# An antibody Fv against a RelE/ParE family toxin

The starting design is an antibody Fv set against a type II toxin-antitoxin system toxin of the RelE/ParE family, from Nitrososphaerota. All structures and changes in binding described here are predictions, and none has been measured.

Target sequence: MKFNKPLEIRGTKDDFIPFYKSLDPNSKLYKSITDTIDLLKQEPARGDHVERDKIPDYYIQKFKVKTLFRIELVDYWRLLYAIHAFDDIGIGILVLEALDHKKYNKRFGYKN

Starting Fv: VH: QVQLQQPGAELVKPGASVKLSCKASGYPFEHYAVHWVKQRPGHGLEWIGEILALFSYLNYNEKIQKKATLTADKSSSTAFMQLSSLTSEDSAVYYCAREGSMGGLDVWGAGTTVTVSS VL: DILLTQSPAILSVSPGERVSFSCRASQSIRIYLHWYQQRTNGSPRLLIKYASTSVSGIPSRFSGSGSGTDFTLSINSVESEDIANYYCQQDYSSPWTFGSGTKLEIK

The predicted pose of the binder on its target:
């Protein structure tokens, strides 16, 4: 999906924003997140679209999202985001959380 | 050199609005939250709110009347605070400050003195 | 809101003495407490973050301790340039709050 101009990116107040503020700006993870955010502004559907019946209940119940995307970061981390309709700006990107590989597998119910 | 530059003074009339600027240099502006702090004689330091431009994140002190509106211009690396419906209670020094990595307000502007006077 | 109570309001000491500043939080803020110095006509300057972590460029005579609700800033040998107001600040829970300050005077 292409857009005529970059979409606005927002982060969840109680989950992603505090996590981002805790990151060392010299870390590989910080750079991976900021590079990925820049990419997603231009290509919001670049991540893997999680099929509706495979979205973990966690995201539906906690964040009330109807879409979920995942995109790989450095060292097997994943960034979880939604393409979201905001009341004030229309369509934008809501970053929900970043998960290491272990937390990601638990969240999605993968056995390994 | 990491710096936040603020104009020194603003003289305004009651009922008017003023837009205070905070120009950042020496660091990637949009990646760090900018905070605004009010200081009146006898009232100490009062946190107004913060803006993290990269994520369009705003957080205001809910106890303060909706006096302030925070914005940012990424292209000029400048944070703004607009104060509206000014009264004598709004006469103060207003600082902008950067939240450093892993916390702490590690860089402060010199402050803008706002004087509300008829 | 988390109230930070600083005491005393004024500390008066002689050059070379050790001085301690107290900050008490109305509830536990773990280690999310920062200390600032503000000289007359100056901007605040970050001295200590996370209760006890040193900040680059700050003289080693400044140190901090505490956790939970009780916090202390210490200057182990006061110099004339340390004349200022000292503030604690928490970022554990929004809204962020500052203490009322302690003024350091040199006899």
């Amino acid at each position: 999906m292409k857009f005529n101009k970059p979409l606005e990116i927002r982060g969840t107040k109680d989950d992603f924003i505090p996590f981002y503020k805790s990151l060392d700006p010299n870390s590989k993870l910080y750079k991976s997140i900021t590079d990925t955010i820049d990419l997603l502004k231009q290509e919001p559907a670049r991540g893997d679209h999680v099929e509706r019946d495979k979205i973990p209940d966690y995201y539906i119940q906690k964040f009330k999202v109807k879409t979920l995307f995942r995109i790989e970061l450095v060292d097997y981390w994943r960034l979880l985001y939604a393409i979201h309709a905001f009341d004030d700006i229309g369509i934008g990107i809501l970053v929900l959380e970043a998960l290491d590989h272990k937390k990601y597998n638990k969240r999605f119910g993968y056995k390994n | 050199q990491v710096q936040l530059q603020q104009p020194g003074a603003e003289l305004v009339k009651p009922g008017a609005s003023v837009k205070l600027s905070c120009k950042a240099s020496g660091y990637p502006f949009e990646h760090y939250a900018v905070h605004w702090v009010k200081q009146r004689p006898g009232h100490g330091l009062e946190w107004i709110g913060e803006i993290l431009a990269l994520f369009s994140y705003l957080n205001y002190n809910e106890k303060i009347q909706k006096k302030a509106t925070l914005t940012a211009d990424k292209s000029s690396s400048t944070a703004f605070m607009q104060l509206s419906s000014l009264t004598s209670e709004d006469s103060a020094v207003y600082y902008c400050a950067r939240e450093g990595s892993m916390g702490g307000l590690d860089v402060w502007g010199a402050g803008t003195t706002v004087t509300v006077s008829s | 809101d988390i109230l930070l109570t600083q005491s005393p309001a004024i500390l008066s000491v002689s050059p070379g003495e050790r001085v301690s500043f107290s900050c008490r939080a109305s509830q536990s803020i773990r280690i999310y407490l920062h200390w600032y110095q503000q000289r007359t006509n100056g901007s605040p300057r970050l001295l200590i973050k996370y209760a006890s972590t040193s900040v680059s460029g700050i003289p080693s005579r400044f140190s901090g301790s505490g956790s939970g609700t009780d916090f202390t800033l210490s200057i182990n040998s006061v110099e004339s340039e340390d004349i200022a107001n000292y503030y604690c600040q928490q970022d554990y829970s929004s809204p962020w709050t500052f203490g009322s300050g302690t003024k350091l005077e040199i006899k």

Numbering runs sequentially along each chain rather than by an antibody scheme. Binder residues are labelled heavy or light, and all others belong to the target.

The Fv sits on a site made of helices, a short strand and connecting loops, which it reaches through the heavy chain. In CDR-H2, heavy F55 lies against I9, R10, F16, I17, Y20 and I37, a largely hydrophobic patch. Around it, heavy L52 packs on Y20, heavy Y57 rests on K13 and I17, and heavy S56 hydrogen-bonds to E8.

Heavy E50 and heavy E99 both form salt bridges with K21. In CDR-H1, heavy H31 hydrogen-bonds to Y20 and Y30 and leans on T34, while heavy S101 of CDR-H3 meets P25. Like charges approach each other in two places: heavy E30 near D38, and heavy K74 near K41.

## Heavy V34->I

With heavy V34->I, the design is about level with the start by the score. This CDR-H1 position makes no lasting contact with the target as either valine or isoleucine. Both are branched and hydrophobic, and one extra carbon away from the interface appears to matter little. The starting design remains the running best.

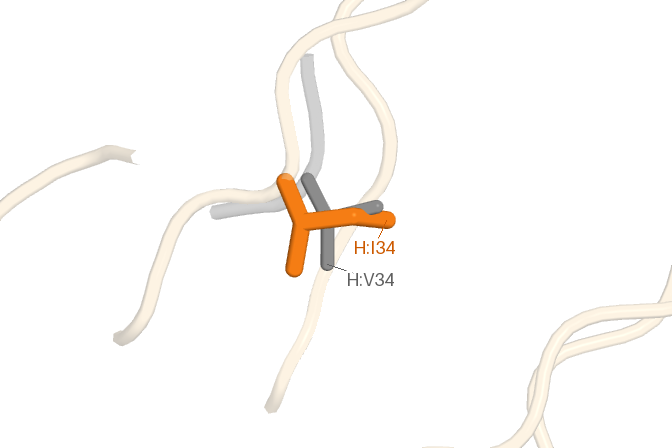
Heavy V34->I has no target residue near enough to draw; in the close-ups, the old side chain is gray, the new one orange and target residues blue. Dashes in these pictures mark polar contacts in a single prediction; a bond that most other predictions lack is treated as absent in the text.

## Heavy V34->I, L54->F and M102->R

Combining heavy V34->I, L54->F and M102->R gives a far better predicted binder. In CDR-H2, heavy L54 only grazes I9, Y20, I37 and K41, whereas phenylalanine settles against T34, I37 and D38. A broad ring plausibly covers this helical surface more fully. In CDR-H3, heavy M102 brushes K21, S22 and L23, while arginine reaches D24 and forms a salt bridge.

Nearby, heavy E30 no longer sits close to D38, and heavy H31 trades its backbone hydrogen bond to Y20 for one from its side chain. Heavy I34 still makes no steady contact and was neutral alone, so the other two mutations are the likelier source of the gain, though their shares cannot be separated. All three are carried forward in the new running best.

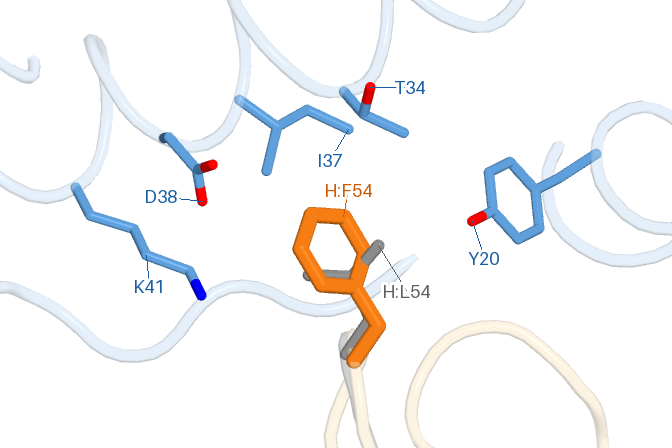
Heavy L54->F is shown with target Y20, T34, I37, D38 and K41.

## Heavy Y32->K, F54->Q and E99->L

The calculation strongly disfavors heavy Y32->K, F54->Q and E99->L together. The variant has no reliable placement on the target, so only the former contacts can guide an explanation. Heavy Y32 skims P25, heavy F54 covers T34, I37 and D38, and heavy E99 pairs with K21.

Glutamine replaces an aromatic surface with a polar amide, and leucine cannot form a salt bridge. Either loss could be costly, as could the added charge in CDR-H1. None of the three is kept.

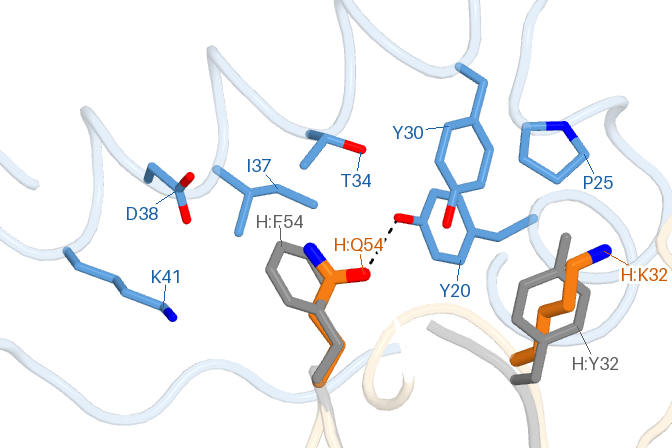
Heavy F54->Q and Y32->K appear with target residues including Y20, P25, T34, I37 and D38.

## Heavy S101->R

The single mutation heavy S101->R is inferior to the running best by the score. Serine simply rests on P25. Arginine keeps that contact, extends over Y20 and K21, and hydrogen-bonds to the backbone of Y20 and L23.

These added contacts do not explain the decline. One possibility is that confining and partly desolvating a long, charged side chain costs more than its interactions return. Serine stays.

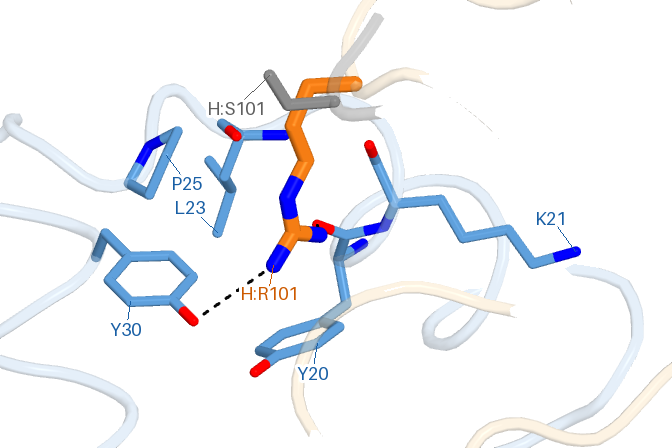
Heavy S101->R is drawn beside target Y20, K21, L23, P25 and Y30.

## Heavy H31->Y, heavy R102->T and light W96->F

A design carrying heavy H31->Y, heavy R102->T and light W96->F is a much poorer predicted binder, and its position on the target is uncertain. In the running best, heavy H31 hydrogen-bonds to Y20 and packs on T34, and the longer tyrosine may not fit that geometry. Threonine has neither the reach nor the charge for the salt bridge from heavy R102 to D24.

Light W96, in CDR-L3, has no steady target contact, although it could help support the heavy-chain loops. The cause cannot be narrowed to one mutation, and all are dropped.

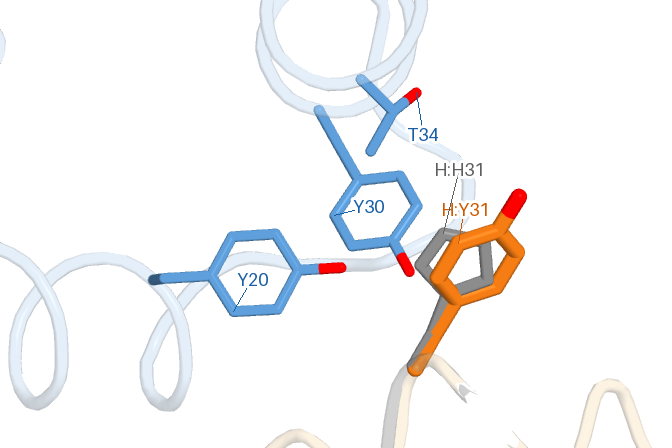
Heavy H31->Y is shown near target Y20, Y30 and T34, with the variant laid onto the earlier design's pose.

## Heavy H31->L, Y57->S and N59->K

Heavy H31->L, Y57->S and N59->K make the design far inferior by the score. No dependable complex emerges. Leucine cannot reproduce the side-chain hydrogen bond from heavy H31 to Y20, and serine lacks the ring that heavy Y57 lays over K13 and I17. Heavy N59 lies just within reach of K13, so lysine there could bring two positive charges together. Each is a plausible liability, and the running best is unchanged.

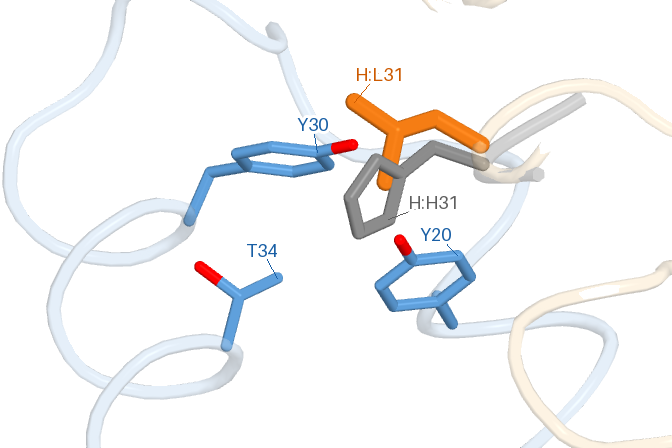
Heavy H31->L, overlaid on the earlier design's pose, appears with target Y20, Y30 and T34.

## Heavy L52->F, F55->D and E99->Q

Taken together, heavy L52->F, F55->D and E99->Q are heavily disfavored by the calculation, which finds no convincing binding mode. In the running best, heavy F55 spans R10, F16, I17, Y20 and I37. Aspartate would present a small, charged group to this mostly nonpolar surface.

Phenylalanine may also crowd the space where heavy L52 meets I17 and Y20, and glutamine removes the charge that heavy E99 offers K21. The three effects are entangled, and the set is discarded.

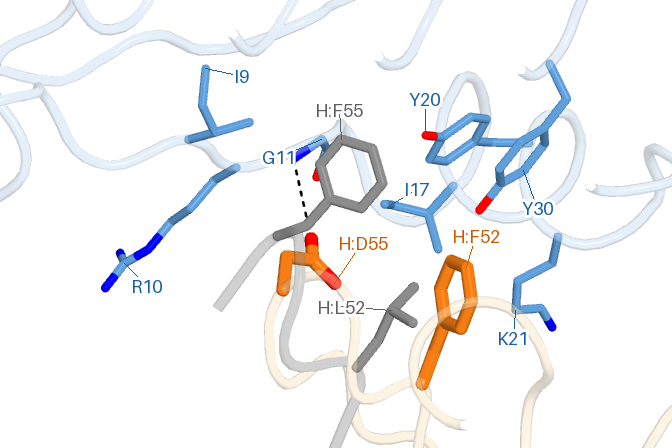
Heavy F55->D and L52->F are shown with target residues including I9, R10, I17, Y20 and K21.

## Heavy N59->H

On its own, heavy N59->H yields a poorer predicted binder. Asparagine and histidine both make only glancing contact with K13 at this CDR-H2 position, so the contacts offer no clear reason for the difference. Asparagine is retained.

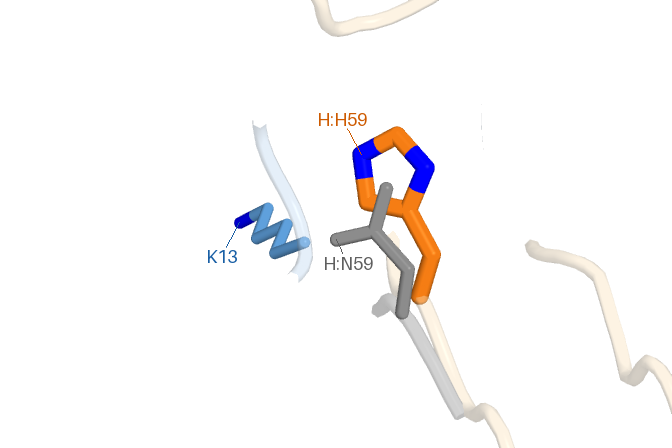
Heavy N59->H is drawn next to target K13.

## Heavy F54->I, N59->A and R102->K

The design with heavy F54->I, N59->A and R102->K is inferior by the score. Isoleucine packs on Y20 and gives up the surface across T34, I37 and D38 that phenylalanine covers. Alanine loses the faint contact with K13. Lysine keeps the positive charge of heavy R102, yet makes no steady contact in place of the salt bridge to D24.

Preserving hydrophobicity or charge thus need not preserve an interaction, since shape and reach also count. Which loss matters most is unresolved, and none of these mutations goes forward.

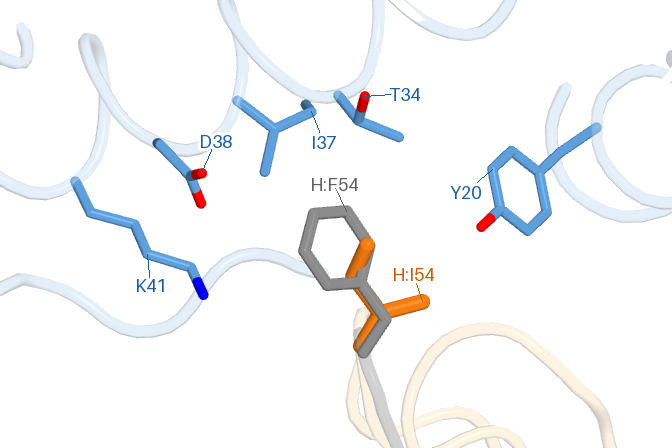
Heavy F54->I appears with target Y20, T34, I37, D38 and K41.

## Heavy H31->Y, G100->S and R102->T

Predicted binding is much poorer with heavy H31->Y, G100->S and R102->T, and the Fv cannot be placed with confidence. Once more, the histidine that bonds to Y20 and the arginine that pairs with D24 are both replaced. Heavy G100 only skirts K21, but glycine allows backbone angles that serine adopts less easily, so CDR-H3 might change shape.

The two designs sharing heavy H31->Y and R102->T fare similarly, which casts suspicion on that pair without singling out either member. The running best stands.

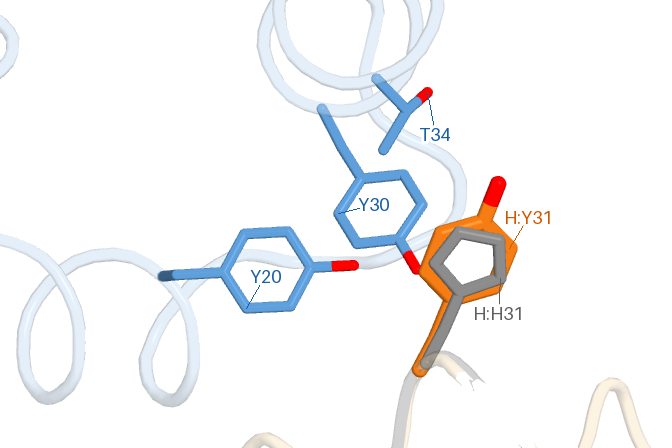
Heavy H31->Y is seen with target Y20, Y30 and T34 after the variant is superposed on the earlier design's pose.

## Heavy S101->D

The calculation disfavors heavy S101->D. Aspartate packs on P25 just as serine does, and the neighboring heavy R102 gains a contact with S22, so no lost contact accounts for the result. The carboxylate finds no charged partner, however. Since arginine also falls short here, the position may prefer a small, neutral residue to a charge of either sign. Serine is again kept.

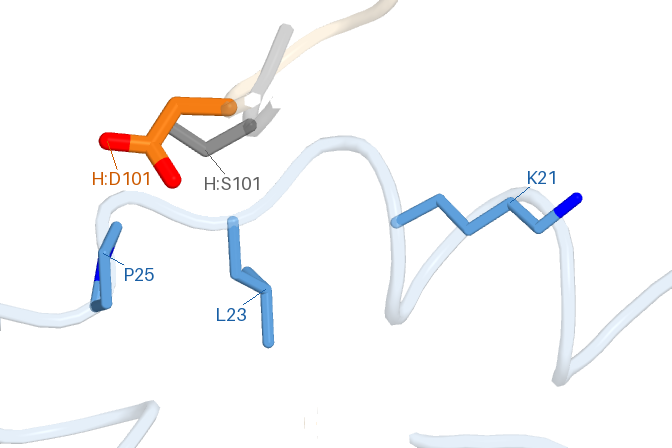
Heavy S101->D is shown beside target K21, L23 and P25.

## Heavy A53->L

With heavy A53->L, the design is superior by the score. Neither alanine nor leucine at this CDR-H2 position has a steady contact with the target, but the close approach of heavy K74 to K41 disappears. The larger side chain may adjust how the loop sits and so ease that repulsion, although this is an inference.

The mutation is carried forward in the new running best. In this model, heavy N59 hydrogen-bonds to K13, and heavy R102 makes a backbone-to-backbone hydrogen bond with K21 in place of its salt bridge to D24.

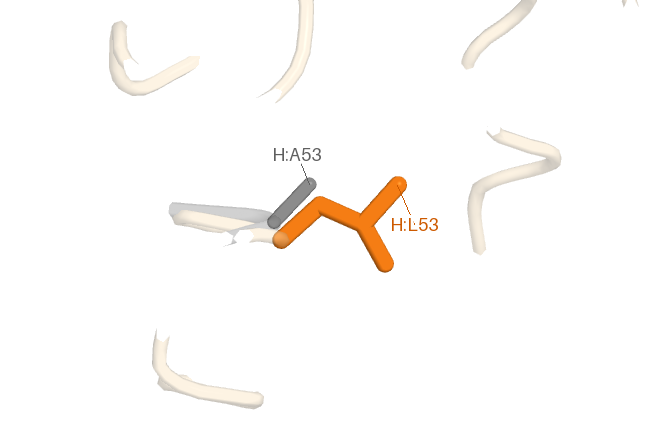
Heavy A53->L is shown with no target residue close enough to draw.

## Heavy Y32->H

Heavy Y32->H produces a poorer predicted binder than the running best. Tyrosine makes a marginal contact with P25, and the smaller histidine makes none that persists. So faint a contact may not be the whole explanation, as the larger ring could also help organize CDR-H1. Tyrosine remains.

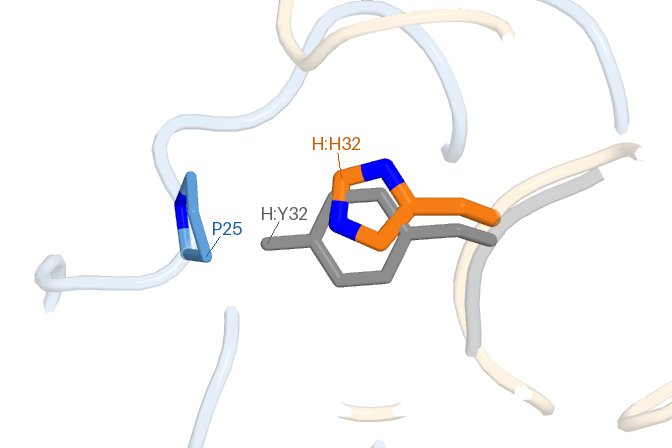
Heavy Y32->H is drawn with target P25.

## Heavy L52->N, S56->D and R102->Y

By the score, the combination of heavy L52->N, S56->D and R102->Y is markedly inferior. It has no trustworthy docked arrangement. Asparagine would put a polar group where heavy L52 packs on I17 and Y20. Aspartate would set a negative charge beside E8, the hydrogen-bond partner of heavy S56.

Tyrosine could in principle keep the backbone bond from heavy R102 to K21, but it removes a positive charge from the neighborhood of D24. Blame cannot be apportioned, and all three are left behind.

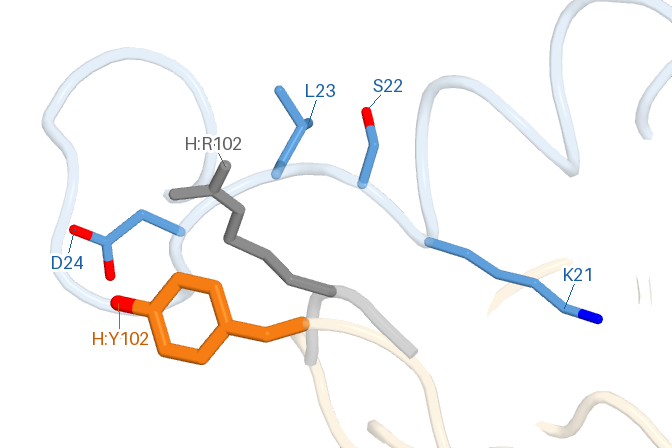
Heavy R102->Y, placed on the earlier design's pose, appears with target K21, S22, L23 and D24.

## Heavy Y57->K

Heavy Y57->K alone is strongly disfavored by the calculation, and the complex no longer takes on a well-defined arrangement. Tyrosine packs against K13 and I17, and its ring suits both the aliphatic stem of a lysine and a branched hydrophobe. The replacement offers less flat surface and adds positive charge near K13.

Here a single mutation is responsible. Loss of the ring would also fit the earlier design containing heavy Y57->S, though other mutations accompany that one. Tyrosine is kept.

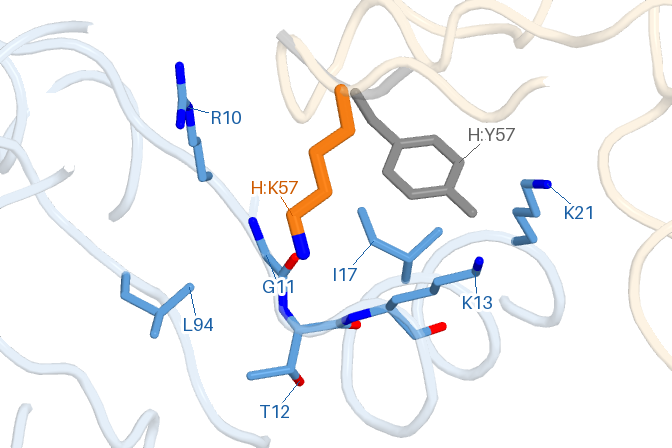
Heavy Y57->K is laid onto the earlier design's pose among target residues including R10, K13, I17 and K21.

## Heavy L52->I, F55->V and S101->A

The set of heavy L52->I, F55->V and S101->A gives a far poorer predicted binder. Heavy F55 covers I9, R10, F16, I17, Y20 and I37, whereas valine reaches only I17. Isoleucine at heavy position 52 keeps I17 but exchanges Y20 for K21, and alanine still packs on P25. Heavy S56 gains a hydrogen bond to the backbone of I9, while heavy N59 loses its bond to K13.

The uncovered hydrophobic patch is the likeliest cause, although no design changes heavy F55 alone. These mutations are not adopted.

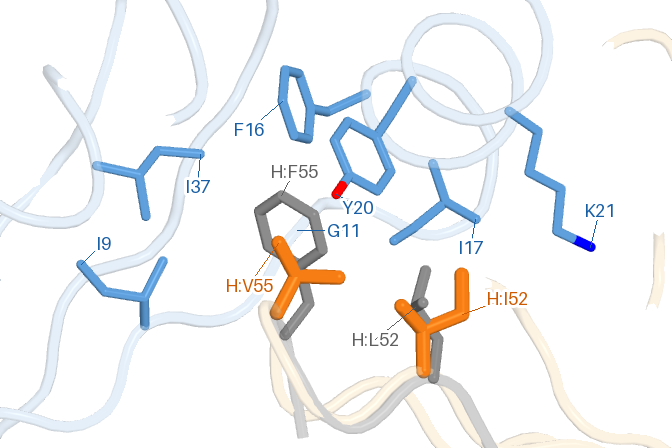
Heavy F55->V and L52->I are shown with target residues including I9, F16, I17, Y20, K21 and I37.

## The final design

The best design overall carries heavy V34->I, A53->L, L54->F and M102->R, with the light chain unchanged. It is a far better predicted binder than the start, and its interface is modelled with moderate confidence.

Final Fv: VH: QVQLQQPGAELVKPGASVKLSCKASGYPFEHYAIHWVKQRPGHGLEWIGEILLFFSYLNYNEKIQKKATLTADKSSSTAFMQLSSLTSEDSAVYYCAREGSRGGLDVWGAGTTVTVSS VL: DILLTQSPAILSVSPGERVSFSCRASQSIRIYLHWYQQRTNGSPRLLIKYASTSVSGIPSRFSGSGSGTDFTLSINSVESEDIANYYCQQDYSSPWTFGSGTKLEIK

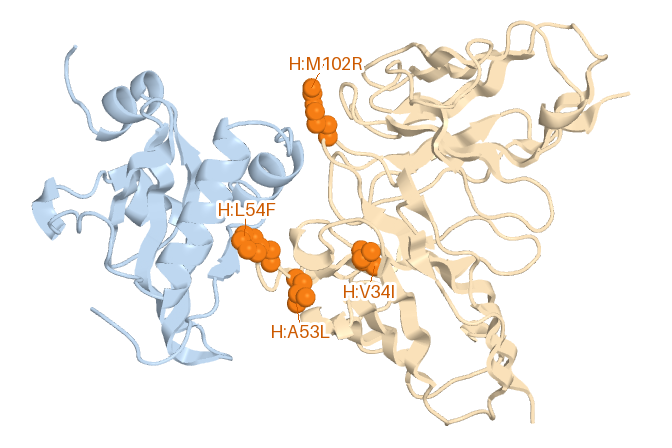
The whole final complex is shown with the target pale blue, the binder pale orange and the side chains that differ from the start as orange spheres.

## What this target wants from a binder

The predictions favor an aromatic CDR-H2. Heavy F55 covers the patch around F16, I17, Y20 and I37, heavy F54 extends that cover to T34, and heavy Y57 lies over K13 and I17. Leucine at heavy position 52 completes the packing, and leucine at heavy position 53 appears to help indirectly. Among the aromatics, only heavy Y57 is tested in isolation.

Around this core, the favored designs keep heavy E50 and E99 as acidic partners for K21, heavy H31 bonded to Y20, and small polar residues at heavy positions 56 and 59 facing E8 and K13. They also keep tyrosine at heavy position 32 and serine at heavy position 101, both by P25. Arginine is present at heavy position 102, though its salt bridge to D24 does not persist in the final model.

The calculations argue against shrinking or charging the aromatic positions, placing either charge at heavy position 101, and bringing like charges together across the interface. Additional contacts do not by themselves ensure better predicted binding.